Side chain choices in a minibinder against a Legionella protein

The target is a C-type lysozyme inhibitor domain-containing protein from Legionella.

Target sequence: MKTLSLLLLCPSLVFASDKTLTCSMQGLTENITFTVADKPNSMPLVDFPYEVEPTIFSMRQGNLLLVAVDSEDKSRSRLFISAQWNKQTDSYHGQFFADFGGNQLQFENGRIECK

Starting binder sequence: GVTLGKGEASLILVKLDEDGNKYVVIAVNVNEDGDVFVDAFFDNRDSDKSKLYILEVENVVVKDGKLTFDVDVDVEEEGVDLTITQTVTLKN

Computed backbone of the complex, before any changes:
């Protein structure tokens, strides 16, 4: 009987410049994250409690603007983030407006920090 | 009133109806160099036509420590046609 060597997990030696930012939102215990590829004009991958598709994304000149809609109902806005880089905290500070609901709408808004 | 300095950002939520969920969502940002960025969207979360509309922002003026702009809320599918003027105080 052949001893099958377990597939060597090749470590992904990704010195990828992908950056994941973690966002804490006022009044909420769960964070959201988004991952930005090191490629101009690419859309981020957004980890939100529902599947979302980012439709607007900008990080130019320290300005973070992220707008994402529900992937299954693209008429349903899920997330708005408007934030600006703050040198003193090494983070983006701003505000969010979001829909965390299932079948019913559940709006939340407040301050956000992403780093 | 909203007040912003360099390196700051805000969302301004303008609710257009008392009993519904029609919003104009306005993103205002000031970078470290003092450049201003204004983006606006219409969102009706109760509509069976719910979709996000990108709105025109016009007449952007920085004068006497104030940022003033108009948001043209012209969304025929939602029966909305109005102009919202906003003033943001800019910190030194």
């Amino acid at each position: 009987m052949k001893t099958l060597s377990l597939l060597l997990l090749c470590p992904s030696l990704v010195f990828a410049s992908d950056k994941t930012l973690t966002c804490s939102m006022q009044g909420l215990t769960e964070n959201i994250t988004f991952t930005v590829a090191d490629k101009p004009n690419s859309m981020p991958l957004v980890d939100f409690p529902y599947e979302v598709e980012p439709t607007i994304f900008s990080m130019r000149q320290g300005n973070l603007l992220l707008v994402a809609v529900d992937s299954e109902d693209k008429s349903r806005s899920r997330l708005f983030i408007s934030a600006q880089w703050n040198k003193q905290t090494d983070s983006y500070h701003g505000q969010f407006f979001a829909d965390f609901g299932g079948n019913q709408l559940q709006f939340e808004n407040g301050r956000i920090e992403c780093k | 009133g909203v007040t912003l300095g360099k390196g700051e950002a805000s969302l301004i939520l303008v609710k257009l109806d008392e009993d519904g969920n029609k919003y104009v969502v306005i993103a205002v940002n000031v970078n470290e160099d003092g450049d201003v960025f204004v983006d606006a969207f219409f969102d009706n979360r109760d509509s069976d036509k719910s979709k996000l509309y990108i709105l025109e922002v016009e007449n952007v003026v920085v004068k006497d420590g104030k940022l003033t702009f108009d948001v043209d809320v012209d969304v025929e599918e939602e029966g909305v046609d109005l102009t919202i003027t906003q003033t943001v105080t800019l910190k030194n």

All structures here are modeled, so every effect on binding is a prediction rather than a measurement.

The first step makes the substitution Val30→Leu in the binder's third strand, and predicted binding is essentially unchanged. Either side chain only grazes target Gln84, so the extra carbon probably has little to engage. Val30 stays.

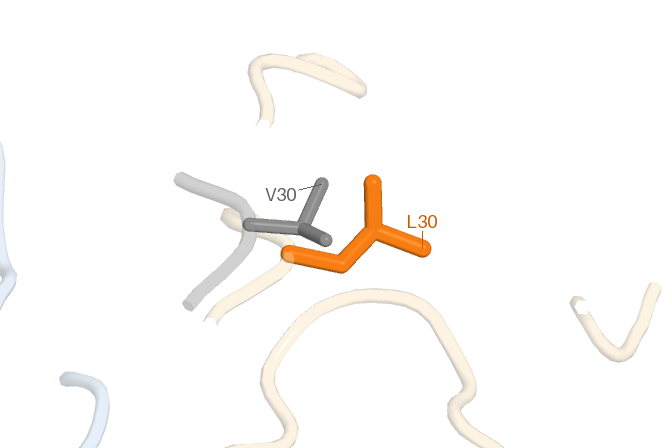
Binder Val30→Leu, with the old side chain gray and the new one orange; target residues, blue in the close-ups, are too distant to appear here. The close-ups each come from a single predicted structure, whose polar contacts are dashed; the text goes by what most predictions agree on, which may be fewer bonds.

Next, Ala9→Gln in the binder's second strand gives a much poorer predicted binder. Ala9 rests against target Ala83, whereas the glutamine variant has no reliable placement on the target. A longer, polar side chain may not fit where a methyl group does.

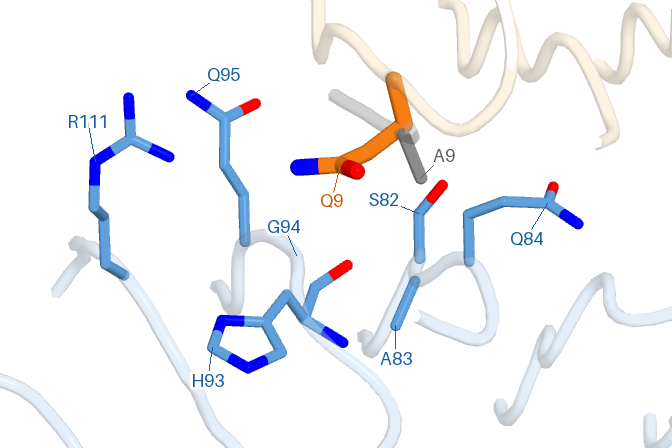
Binder Ala9→Gln near target Ser82, Ala83, Gln84 and His93.

Ala9→Phe is computed to be highly unfavorable. The binding arrangement is again uncertain. Because phenylalanine is nonpolar, size now seems a likelier problem than polarity opposite target Ala83.

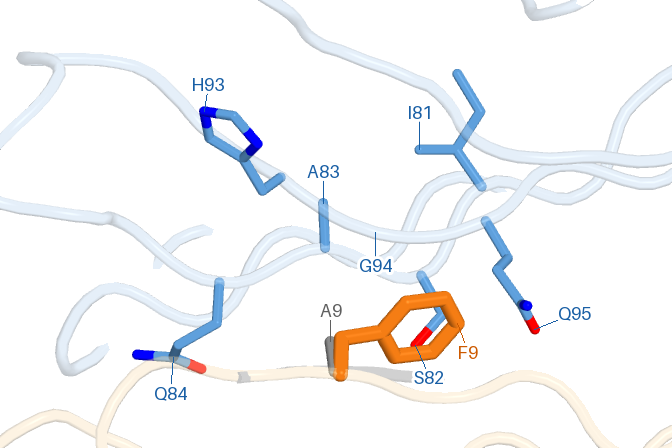
Binder Ala9→Phe overlaid on the earlier pose, near target Ala83, His93 and Gln95.

With Asp39→Met in the binder's fourth strand, predicted binding is weaker. Aspartate lies against target Leu65, while methionine hardly reaches it. A hydrophobic residue might seem the natural partner for leucine, but the longer, flexible chain apparently sits less well here.

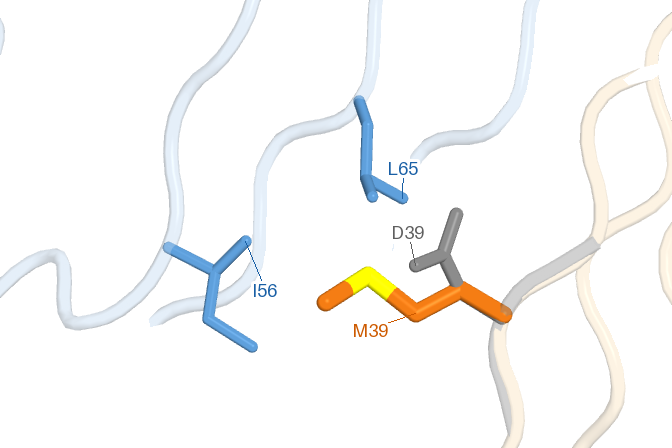
Binder Asp39→Met with target Ile56 and Leu65.

On the same strand, Phe41→Tyr is disfavored by the calculation. Phenylalanine contacts a hydrophobic patch of target Ile56, Val67 and Phe80. Tyrosine loses Phe80, and binder Ser10 loses its backbone hydrogen bond to target Ser82. The added hydroxyl is probably hard to accommodate among nonpolar side chains.

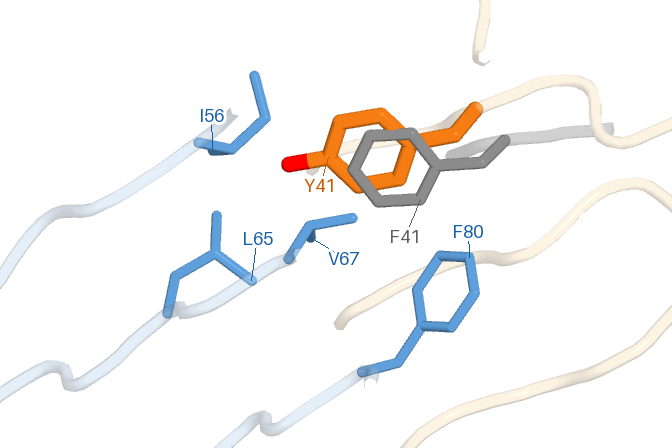
Binder Phe41→Tyr with target Ile56, Leu65, Val67 and Phe80.

Glu8→Arg, in the binder's second strand, makes predicted binding far weaker. Glutamate only brushes target Gln84, yet the arginine variant cannot be positioned with confidence. Reversed charge or added length could matter, but so slight a contact does not explain the effect.

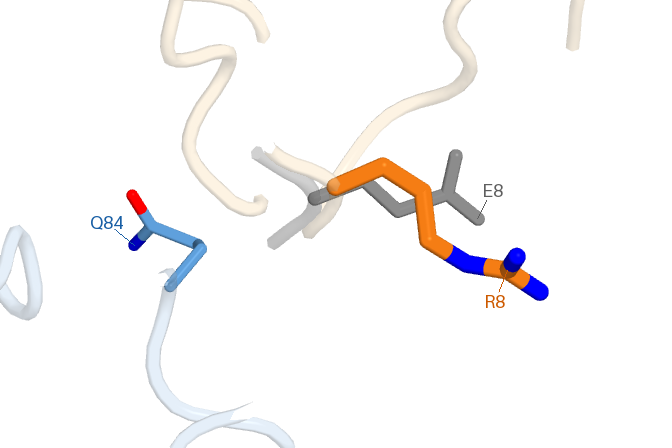
Binder Glu8→Arg beside target Gln84.

The next step, Phe41→Gln, yields a far poorer predicted binder. No dependable complex emerges. A flexible amide presumably cannot replace the broad nonpolar face that the ring offers to target Ile56, Val67 and Phe80.

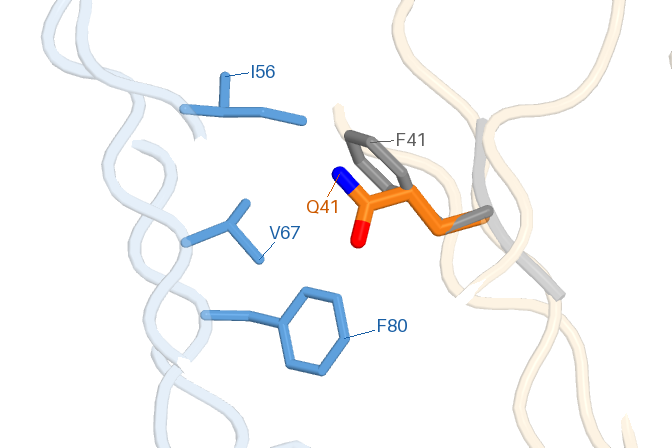
Binder Phe41→Gln overlaid on the earlier pose, with target Ile56, Val67 and Phe80.

Ala9→Trp is strongly disfavored by the calculation. Like glutamine and phenylalanine, tryptophan leaves the binder's placement unresolved. Taken together, these substitutions suggest that the binder approaches target Ala83 too closely to admit a large side chain.

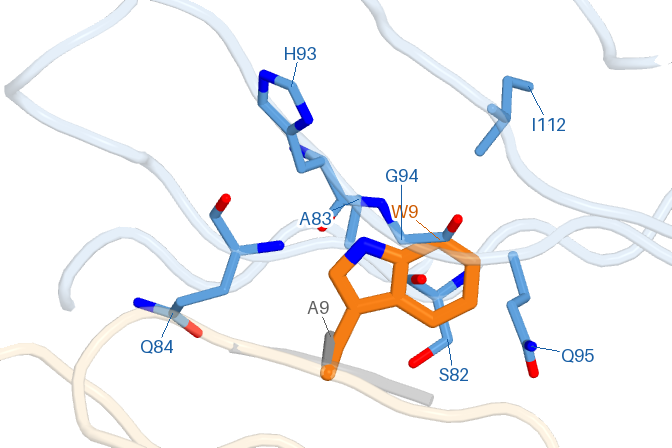
Binder Ala9→Trp overlaid on the earlier pose, near target Ala83, His93 and Gln95.

For Leu11→Val, in the binder's second strand, predicted binding is weaker. Leucine reaches target Phe80, Ser82, Gln95 and Phe96. Valine keeps the packing and backbone hydrogen bond with Gln95 and touches target Phe97, but gives up the others. Binder Ser10 also loses its hydrogen bonds to target Ser82 and Gln95. The shorter side chain seems to underfill the site and loosen its neighbor.

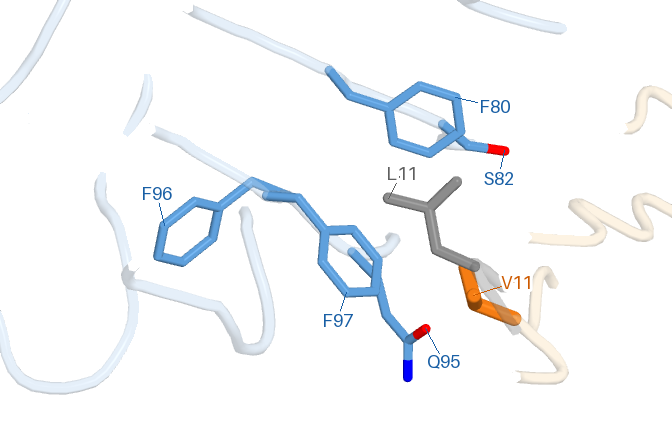
Binder Leu11→Val with target Phe80, Ser82, Gln95, Phe96 and Phe97.

One step combines Glu8→Ser, Ser10→Leu and Phe41→Gln in the binder, and it is computed to be very unfavorable. It removes a glancing contact with target Gln84, the hydroxyl that bonds to target Gln95, and the ring on the hydrophobic patch. The resulting model is too uncertain to show new contacts. Phe41→Gln is damaging alone and could be sufficient, so the other two cannot be judged.

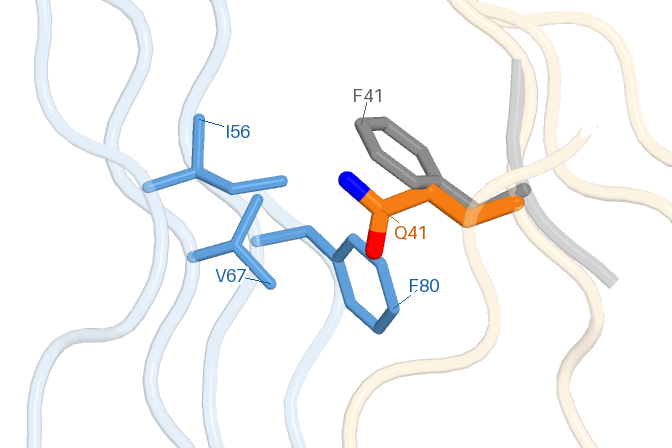
Binder Phe41→Gln from the combined variant, overlaid on the earlier pose with target Ile56, Val67 and Phe80.

Asn31→Tyr, in the binder's third strand, leads to much weaker predicted binding. Asparagine lightly touches target Gln61 and Gln84, and with tyrosine no trustworthy arrangement is found. The large ring may crowd this polar region. The starting sequence is still the best design so far.

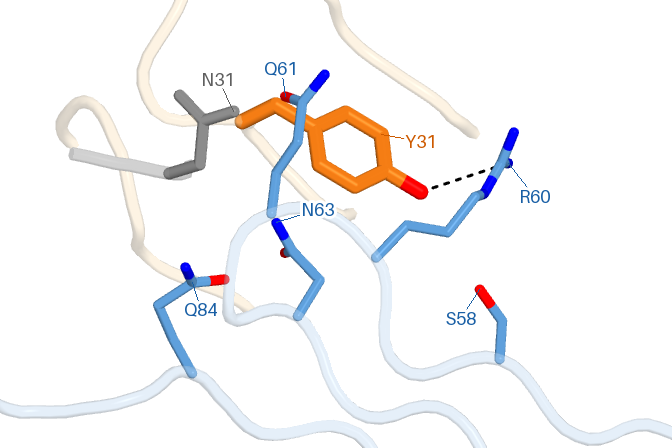
Binder Asn31→Tyr near target Gln61, Asn63 and Gln84.

Phe37→Val, in the binder's fourth strand, gives a better predicted binder. The ring lies against target Gln61, whereas valine makes no lasting contact. Binder Asn29 also loses a hydrogen bond to target Ser82, and binder Arg45 leaves target Phe97. These losses do not explain the improvement. The Val37 variant becomes the best design so far.

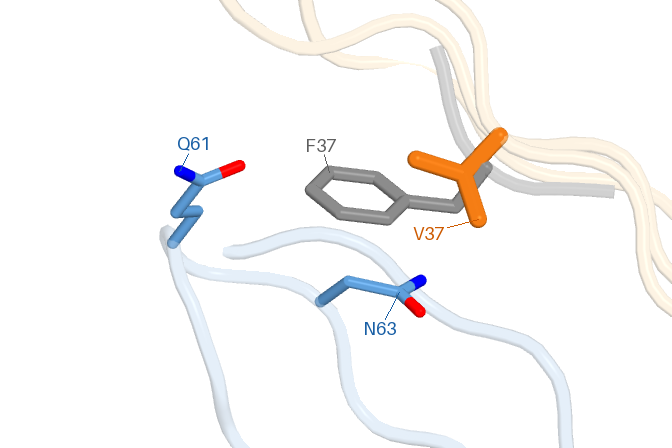
Binder Phe37→Val with target Gln61 and Asn63.

On that background, Gly5→Ala, Ser10→Ala and Glu32→Pro are made together, and predicted binding is stronger. Binder position 5, in a loop, has no persistent target contact either way. Ala10 gives up serine's hydrogen bond to target Gln95 but keeps the backbone bond to target Ser82. In another loop, Pro32 trades glutamate's salt bridge with target Lys87 for a faint contact with target Gln84.

Nearby, binder Asn29 now hydrogen-bonds to the backbone of target Ala83 and leans on Gln84, while binder Asn31 bonds to target Asn63. Binder Tyr23 and Arg45 lose contact with target Phe107. Alanine and proline restrict the backbone more than the loop residues they replace, which may help, but no single substitution can be credited. All three are carried forward.

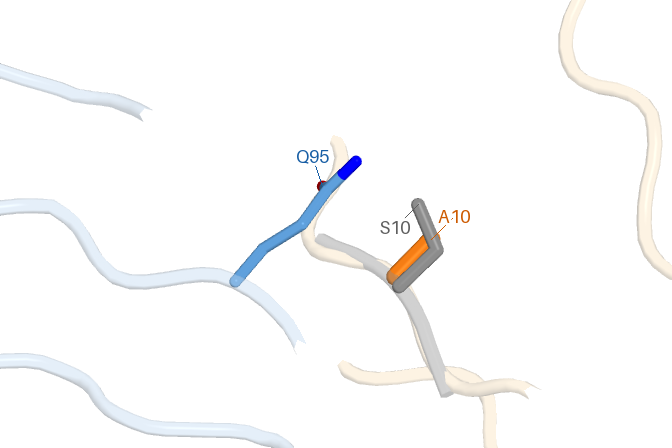
Binder Ser10→Ala, one of the combined substitutions, with target Gln95.

Asn59→Asp, in a binder loop, is computed to be about neutral. Neither residue engages the target consistently, which may be why the added charge matters little. Asn59 is retained.

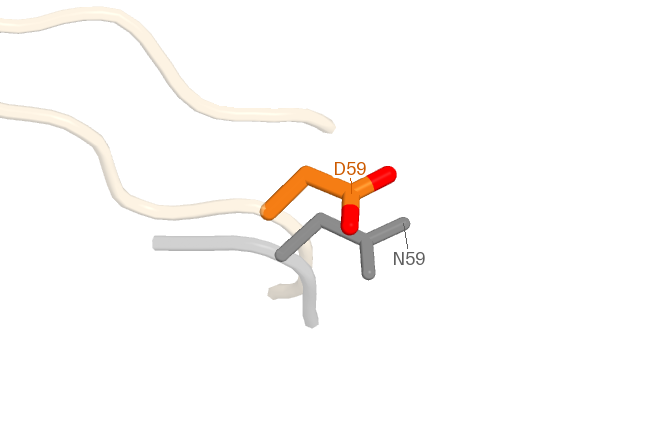
Binder Asn59→Asp, with no target residue near enough to draw.

Phe41→Tyr is now tried on the best design so far, and predicted binding is much weaker. Here phenylalanine contacts target Ile56, Leu65, Val67 and Phe80, while tyrosine keeps only Ile56 and Val67. New contacts elsewhere, including those of binder Tyr23 with target Ser77 and Phe80, evidently do not compensate. In both backgrounds the patch appears to prefer a wholly nonpolar ring.

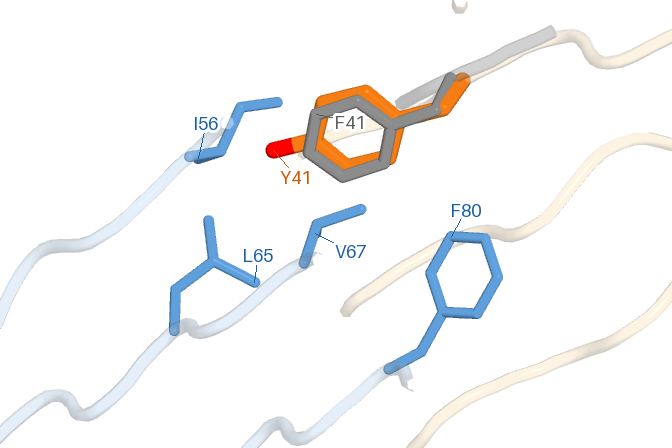
Binder Phe41→Tyr among target Ile56, Leu65, Val67 and Phe80.

The loop substitution Ser47→Gln produces a poorer predicted binder. Serine skims target Ser75, and glutamine finds no steady partner. Binder Asp43 loses its hydrogen bond to the backbone of target Ser77, binder Leu52 leaves target Val67, and binder Arg45 exchanges target Leu105 for Phe107. The cost may therefore be indirect, through a shift of the loop. Ser47 stays.

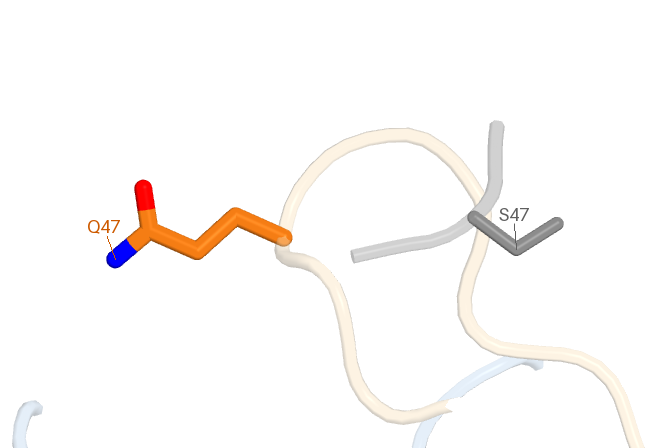
Binder Ser47→Gln, with the old binder overlaid on the new pose and no target residue near enough to draw.

Tyr23→Ile, in the binder's third strand, is favored by the calculation. Tyrosine makes only marginal contact with target Ser77, whereas isoleucine settles against target Phe97. Binder Arg45 also gains contact with target Arg76. A compact hydrophobic side chain plausibly suits the Phe97 ring, which binder Leu11, Leu13 and Val25 also touch. Ile23 is kept.

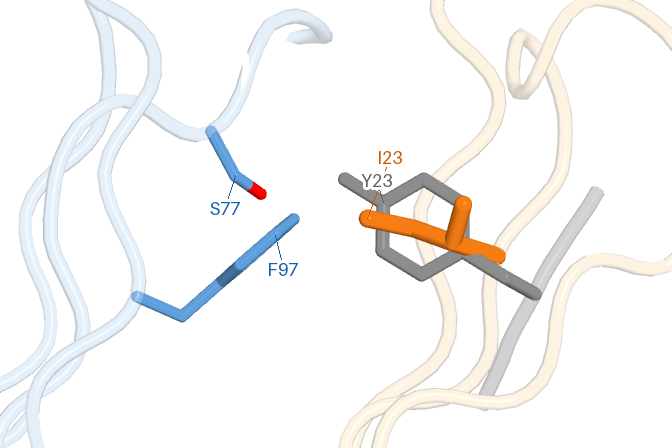
Binder Tyr23→Ile with target Ser77 and Phe97.

The best design overall carries Gly5→Ala, Ser10→Ala, Tyr23→Ile, Glu32→Pro and Phe37→Val. It is a far better predicted binder than the start, and its interface is modeled with confidence.

Final binder sequence: GVTLAKGEAALILVKLDEDGNKIVVIAVNVNPDGDVVVDAFFDNRDSDKSKLYILEVENVVVKDGKLTFDVDVDVEEEGVDLTITQTVTLKN

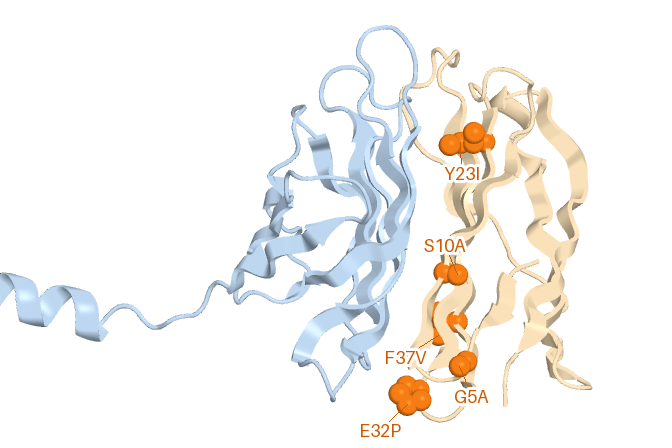
The whole final complex, with the target pale blue, the binder pale orange and the side chains that differ from the start as orange spheres.

Against this target, the predictions favor well-fitted nonpolar side chains across its strands. Binder position 41 does best with phenylalanine, covering target Ile56, Leu65, Val67 and Phe80. Position 11 benefits from leucine's reach toward target Phe80 and Phe96, and position 23 from isoleucine against target Phe97. Position 9 should stay small opposite target Ala83.

Around this core, the favored design makes hydrogen bonds from the backbone of binder positions 10 and 11 to target Ser82 and Gln95, from binder Asn29 and Asn31 to target Asn63, and from binder Asp43 to target Ser77. The calculation also prefers valine to phenylalanine at binder position 37, and favors Ala5, Ala10 and Pro32 as a set. In the binder, it argues against bulk at 9, tyrosine at 31, a polar group at 41, the shorter valine at 11, arginine at 8, methionine at 39 and glutamine at 47.